# Fitting a helical minibinder to a DUF7793 protein

An arginine on one of the target's helices played a double role in this binding site: its charged tip offered hydrogen bonds, while its long side chain gave nonpolar groups something to rest against. The target was a DUF7793 domain-containing protein from Flavobacteriaceae, and the starting design was a 72-residue minibinder.

Target sequence: MRRSHENKYAIYLITEELMHIIYKKDLSIDLKVAQVVVRDRMKLQNGREMPVLCDIRSVRKVNKQARDYLALEGSQWITALAFLIDPPVTDVISSIYVSTQAQSMPTQSFTDKSEALAFLKQHGQL

Starting binder sequence: MKSLIEQLEELKEETIKLAEKYPEKAPKIFSIFMFRLMMMRVSLEDLDPEERREFLEAAEAIADELKRRFLQ

This is the structural model for those sequences.
């Protein structure tokens, strides 16, 4: 039922209802890294759309090419996305994002895993 | 190497151009803007408190402006 997978950059914990991705420590994400992480995610999803819990607390940088890739091609097959971050540097960005619910893929950041899971349950149902 | 603020201003300009060219897709264009903005938050940890505050104030102002102009 629950499976795990690990590559050079991330650990994946997958169930029938959730894809949980944990980025490894001190990672700088460039386009190549983003492509590998997304490729493995999509392979594990095996043609199923899923909510994603993305733990980026250990990530140091995400360059422009990686951000663009993740936002566009790299968001395929995701029904809702929650980021786990360290104590928020801004509530403002998350607040604006929530208030603009015209999105095809609900996305929000959390410092509390339980709140992130509740968000994904509410918005990420197939 | 561009500063985080310069990257934010570029993101604003790119978003405005797209939303003006494709006004019917503005909600999706804004969602992509917000996703890219959320990914830039990762780099805020490396800024001193004043630079961080300036980035966040600018990001809020830009997001509010884009929302008013394109999303009603």
């Amino acid at each position: 039922m629950r499976r795990s997978h690990e590559n050079k950059y991330a650990i994946y914990l997958i169930t029938e209802e959730l894809m949980h991705i944990i980025y490894k420590k001190d990672l700088s994400i460039d386009l190549k890294v983003a492509q590998v992480v997304v490729r493995d995610r999509m392979k594990l999803q095996n043609g199923r759309e899923m909510p994603v819990l993305c733990d980026i607390r250990s990530v140091r940088k995400v360059n422009k090419q990686a951000r663009d890739y993740l936002a566009l091609e790299g968001s395929q097959w995701i029904t809702a996305l929650a980021f786990l971050i360290d104590p928020p540097v801004t509530d403002v960005i998350s607040s604006i994002y929530v208030s603009t619910q015209a999105q095809s893929m609900p996305t929000q950041s959390f410092t509390d895993k339980s709140e992130a899971l509740a968000f994904l349950k509410q918005h990420g149902q197939l | 190497m561009k500063s985080l603020i310069e990257q934010l201003e570029e993101l604003k300009e790119e978003t405005i151009k797209l939303a003006e060219k494709y006004p019917e897709k503005a909600p999706k264009i804004f969602s992509i803007f917000m996703f890219r903005l959320m990914m830039m938050r990762v780099s805020l940890e490396d800024l001193d408190p004043e630079e961080r505050r300036e980035f966040l104030e600018a990001a809020e102002a830009i997001a509010d402006e884009l929302k008013r102009r394109f999303l009603q």

All structures and binding effects described here were computed, and experiments might show something different.

That arginine, target Arg67, lay near Asp68 and a nonpolar patch that included Leu70, Ala71, Leu81, Phe83 and Met105. The binder laid its second helix across this surface, with the first and third helices adding further contacts. Each design was made from the current lead, the best binder so far, and compared with it.

## The nonpolar patch and its surroundings

The first substitution, F35E, replaced binder Phe35, which rested against target Leu70, Ala71, Leu81, Phe83 and Met105. Predicted affinity was lower, and no reliable binding arrangement emerged. A carboxylate probably could not recover the cost of shedding water among these nonpolar side chains.

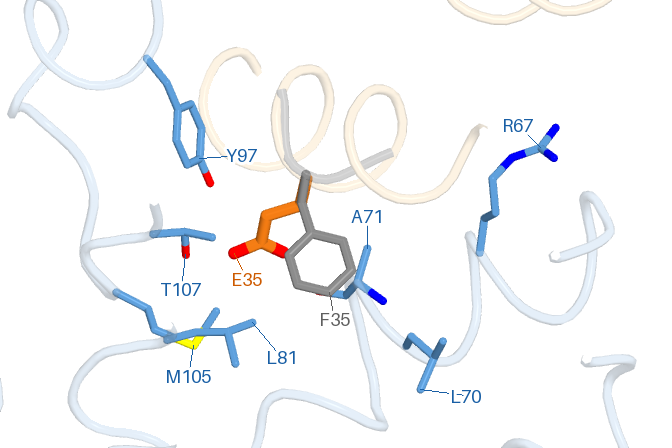
F35E is overlaid on the earlier pose near target Leu70, Leu81 and Met105, with the old side chain gray, the new one orange and target residues blue. These views use one predicted model apiece and draw its polar contacts as dashes; the text goes by what most predictions agree on, which may be fewer bonds.

F35I exchanged the same ring, on the same patch, for a branched aliphatic group. This design was a better predicted binder and became the current lead. Ile35 touched target Ala71, Leu81 and Met105, while binder Ser31 gained hydrogen bonds to the backbone of target Ser104 and Met105. A smaller side chain that remained nonpolar may have let the helix settle more favorably.

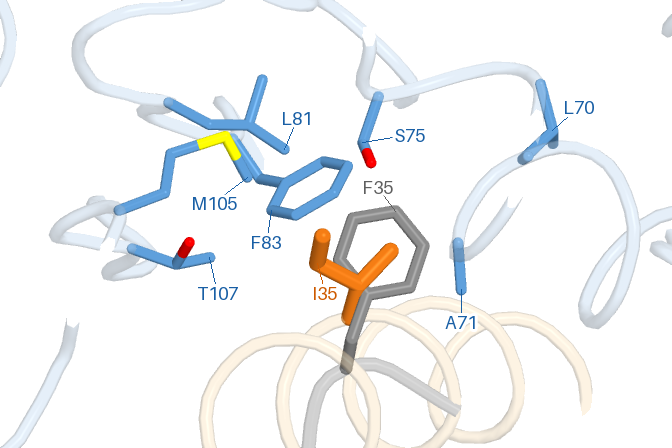
F35I is shown among target Ala71, Leu81, Phe83 and Met105.

S43D/R52K changed binder Ser43, which had no lasting target contact, and Arg52 in the third helix, which grazed target Val89. The pair was predicted to be neutral and was not kept. Asp43 formed a salt bridge with target Arg67 and a hydrogen bond to the Val62 backbone, while Lys52 still only grazed Val89. The cost of desolvating the aspartate may have offset its new bonds.

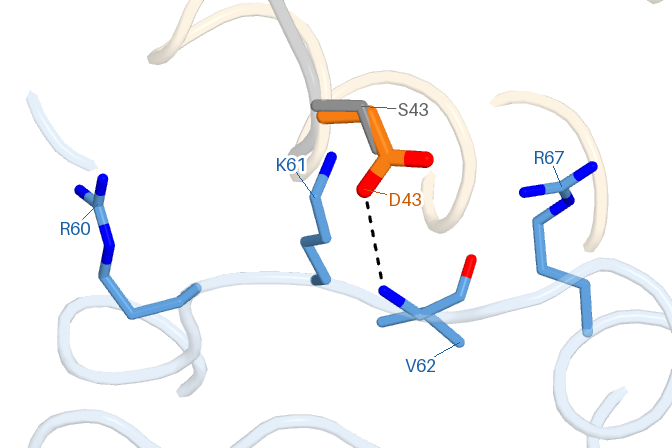
S43D appears beside target Val62 and Arg67.

M38F placed an aromatic ring where binder Met38 leaned on target Phe83. Predicted affinity hardly moved, so methionine stayed. Phe38 reached target Thr107, Gln108 and Ser109 as well as Phe83, suggesting that these strands had room for a ring but offered little reward for it.

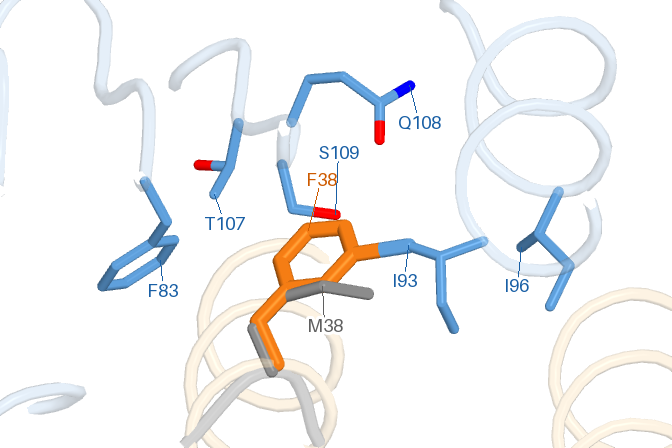
M38F is drawn with target Phe83, Thr107, Gln108 and Ser109.

In the third helix, R53Q removed the charge of binder Arg53, which had no persistent partner on the target. The substitution was predicted to be neutral and was set aside. Gln53 found no partner either, as would fit a position outside the interface.

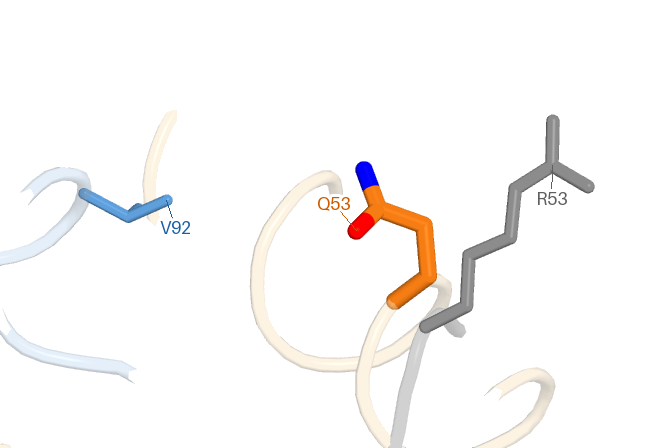
R53Q is shown with target Val92.

## The polar borders of the second helix

S43Q lengthened binder Ser43, still without a steady target contact, into an uncharged amide. Predicted affinity was higher, and the substitution joined F35I in the current lead. Gln43 lay against target Lys61, and binder Phe30 gained contact with target Ala102. Glutamine's reach probably allowed packing on this loop that neither serine nor aspartate had achieved.

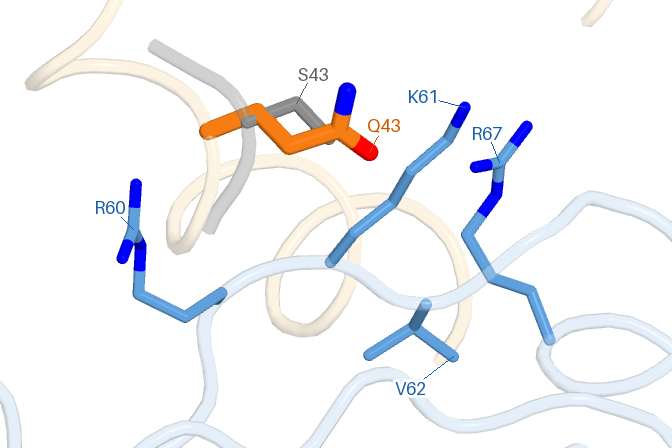
S43Q appears alongside target Arg60, Lys61 and Val62.

R36M replaced binder Arg36, which formed a salt bridge with target Asp68 and touched Ala71, but also sat near the positive charge of Lys64. The result was a far poorer predicted binder that could not be placed on the target with confidence. The salt bridge apparently mattered more than any repulsion from the lysine.

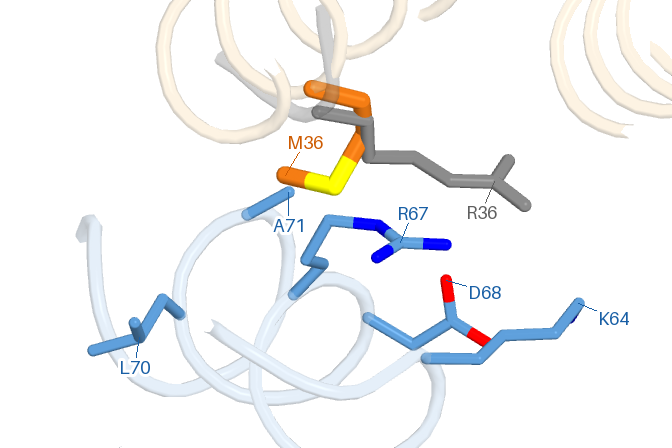
R36M is overlaid on the earlier pose near target Lys64, Asp68 and Ala71.

K28R altered binder Lys28, which only brushed target Ser104. Predicted affinity was about the same, and lysine was retained. Arg28 donated a hydrogen bond to target Ser75, but such a bond at the edge of an interface may be worth little more than one to water.

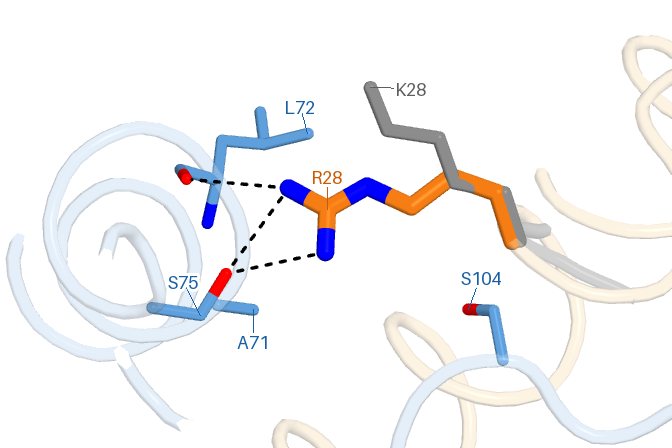
K28R is drawn with target Ser75 and Ser104.

Q7E/M39L changed two neighbors of target Arg67. Binder Gln7, in the first helix, hydrogen-bonded to it, while Met39 lay against it and target Val62 and Phe83. The combination was predicted to be beneficial, and both substitutions entered the current lead. Glu7 now formed a salt bridge with Arg67, and Leu39 added target Leu70 to methionine's contacts. Charge pairing, closer packing or both could have been responsible.

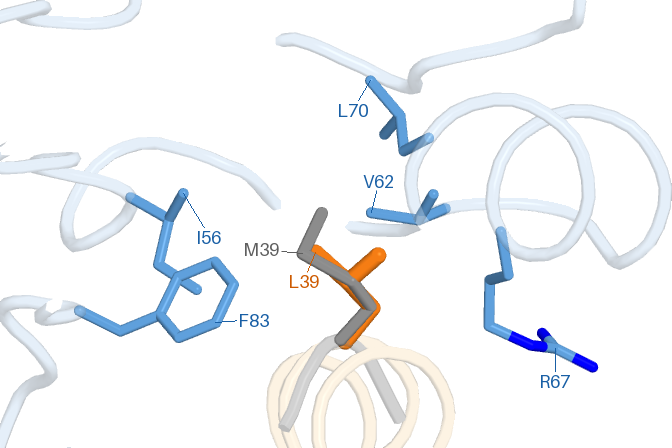
M39L is shown among target Val62, Arg67, Leu70 and Phe83.

On this new background, R36M again replaced the binder arginine that paired with target Asp68 and touched Ala71. Predicted affinity was lower, so Arg36 stayed. This time a bound arrangement was modelled, with Met36 against both Asp68 and Ala71. Packing alone seemed unable to stand in for the charge pair.

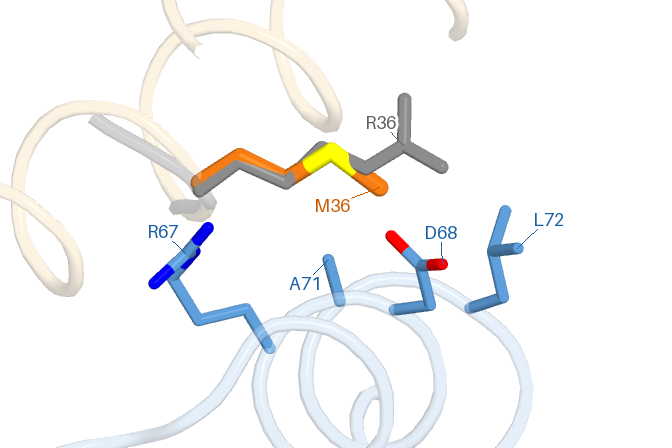
R36M appears beside target Asp68 and Ala71.

## The outer contacts and the helix face over Asp68

A63T/L71F changed binder Ala63, which lightly touched target Ile96, and Leu71, in the terminal loop against target Ala102. The design was predicted to be neutral and was not carried forward. Thr63 made no steady target contact and Phe71 simply took over the contact with Ala102, so the added bulk apparently found nothing more to cover.

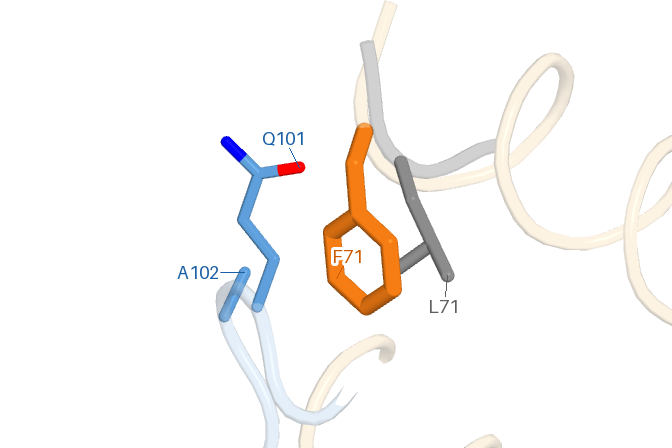
L71F is drawn with target Gln101 and Ala102.

K28L put a nonpolar side chain in place of binder Lys28, whose only contact was a glancing one with target Ser104. Predicted affinity was far lower, and no dependable complex was obtained. So slight a contact did not explain the loss. Since arginine had been tolerated, the position may have needed positive charge, or at least polarity.

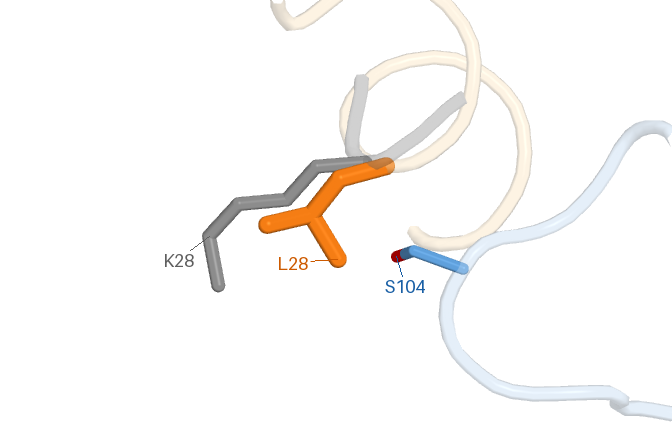
K28L is overlaid on the earlier pose near target Ser104.

R36M/L39M replaced binder Arg36, the partner of target Asp68, and restored methionine where Leu39 met target Val62, Arg67, Leu70 and Phe83. The pair was predicted to be strongly deleterious, leaving the binder's placement uncertain. R36M alone had cost less on the same lead, which suggested that Leu39 helped hold the interface together, at least when Arg36 was absent.

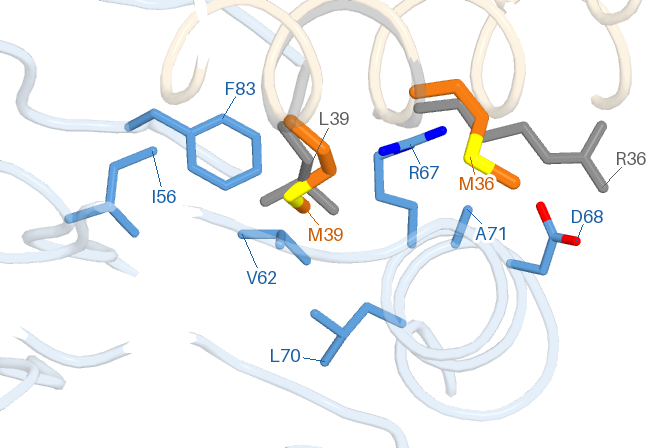
R36M/L39M is overlaid on the earlier pose near target Arg67, Asp68, Leu70 and Phe83.

R36D/E45D reversed the charge of binder Arg36, opposite target Asp68, and shortened binder Glu45, which paired with target Arg60 near Asp86. This design was a much poorer predicted binder. Asp36 formed a salt bridge with target Arg67 but faced the like charge of Asp68, while Asp45 lost Arg60 and remained near Asp86. Hydrogen bonds to the target's Ser104 backbone also disappeared. Either substitution could have contributed, since each left an acid beside another acid.

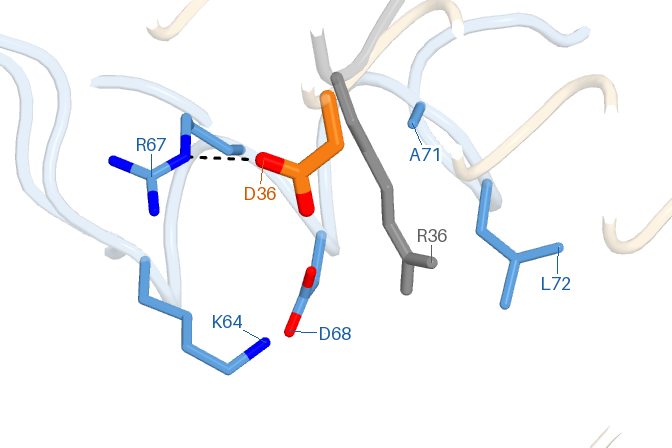
R36D is shown with target Lys64, Arg67 and Asp68.

## The strand edge and the flanks of the second helix

R41F replaced binder Arg41, which formed a salt bridge with target Asp91, hydrogen-bonded to Ser109 and lay against Ile93. Predicted affinity was higher, making this design the current lead. Phe41 only skimmed target Ile85, Ile93, Ile96 and Ser109, but binder Met34, Val42 and Arg52 gained packing against target Ile96, Lys61 and Pro88, respectively. This isoleucine-rich area may have preferred an uncharged neighbor, or the benefit may have come from the adjustments elsewhere.

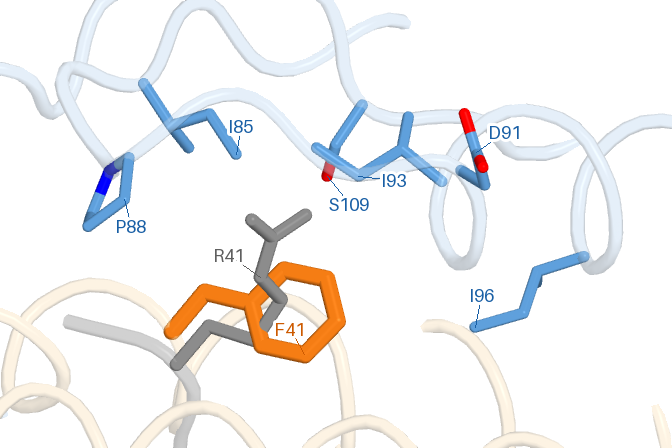
R41F appears among target Ile85, Asp91, Ile93, Ile96 and Ser109.

I32S introduced a small hydroxyl side chain where binder Ile32 rested on target Leu72. Predicted affinity was essentially unchanged, and isoleucine stayed. Ser32 hydrogen-bonded to the backbone of target Ala71, perhaps compensating for the lost packing.

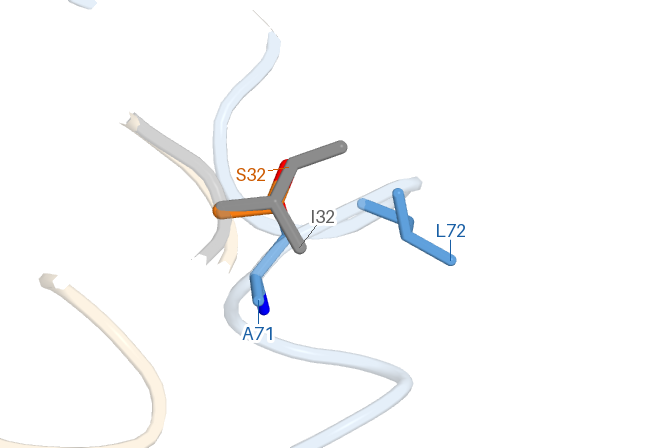
I32S is drawn with target Ala71 and Leu72.

L44R added a charge at binder Leu44, a second-helix residue with no steady target contact. The substitution was predicted to be strongly deleterious. Arg44 made no steady contact either, although binder Ser31 lost a hydrogen bond to target Ser104. Direct contacts did not account for the result; the leucine may have supported the binder's own fold.

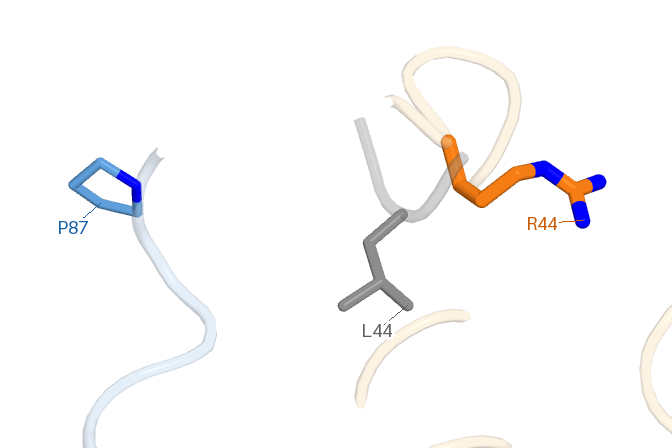
L44R is shown with target Pro87.

M38F was tested again, now that binder Met38 touched target Gln108 and Ser109 as well as Phe83. It was predicted to be neutral and was not adopted. The ring added target Thr107, while binder Glu60 lost its hold on target Ser95. As before, either nonpolar side chain seemed adequate on these strands.

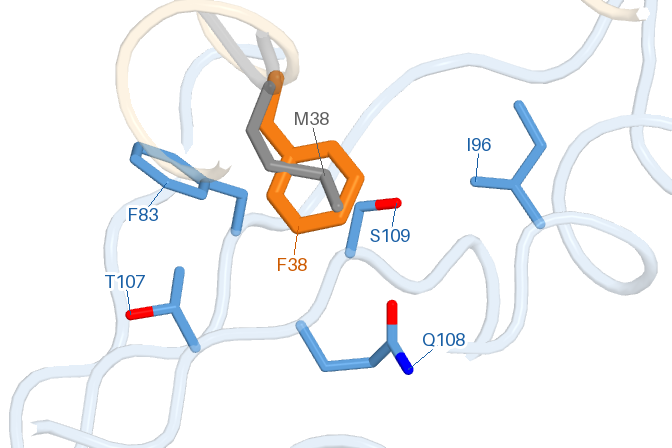
M38F appears beside target Phe83, Thr107, Gln108 and Ser109.

I32S/Q43E changed binder Ile32, against target Leu72, and binder Gln43, against target Lys61. Predicted affinity stayed level, and the current lead stood. Ser32 again bonded to the target's Ala71 backbone, and Glu43 lay along Lys61 without forming a salt bridge. Length therefore seemed more important than charge at position 43.

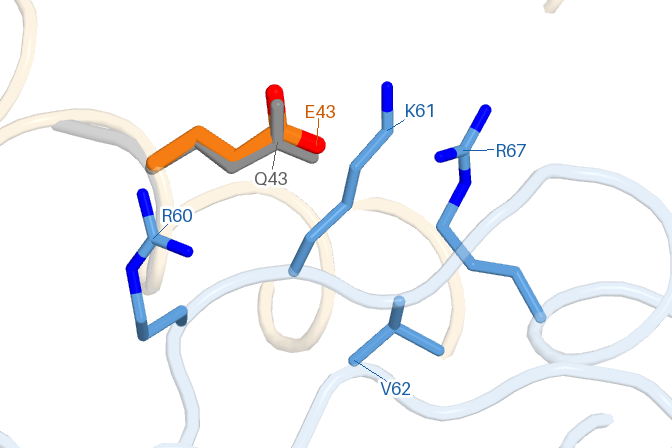
Q43E is drawn with target Arg60, Lys61 and Val62.

## The interface as a whole

The best design carried Q7E/F35I/M39L/R41F/S43Q. It was a far better predicted binder than the starting design, and its interface was modelled with confidence.

Final binder sequence: MKSLIEELEELKEETIKLAEKYPEKAPKIFSIFMIRLMLMFVQLEDLDPEERREFLEAAEAIADELKRRFLQ

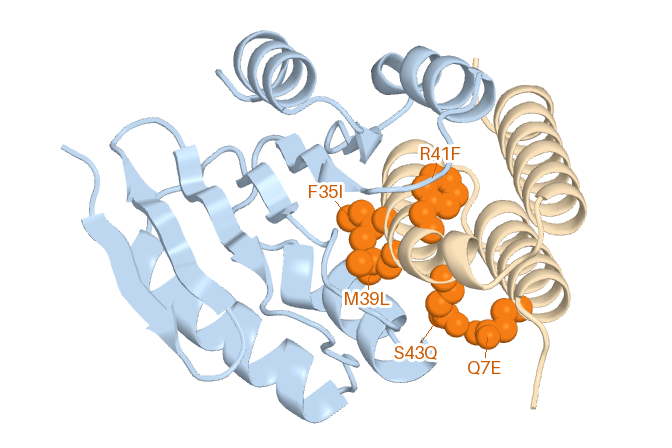
The final complex is shown with the target pale blue, the binder pale orange and the side chains that differ from the start as orange spheres.

The predictions favored a second helix with a nonpolar face: isoleucine at binder position 35 against target Ala71, Leu81 and Met105, leucine at 39 beside Leu70 and Phe83, methionine or phenylalanine at 38, and phenylalanine over arginine at 41. Around that face, they favored binder Arg36 opposite target Asp68 and a side chain of glutamine's length at 43 to reach target Lys61. Binder Glu7 complemented target Arg67, although it was introduced only together with Leu39, and binder Ser31 tied the helix to the target's backbone at Ser104 and Met105.

The changes to avoid, according to the predictions, were an acid at binder position 35, loss of the positive charge at 36, leucine at 28 and arginine at 44, even though the last two positions scarcely met the target.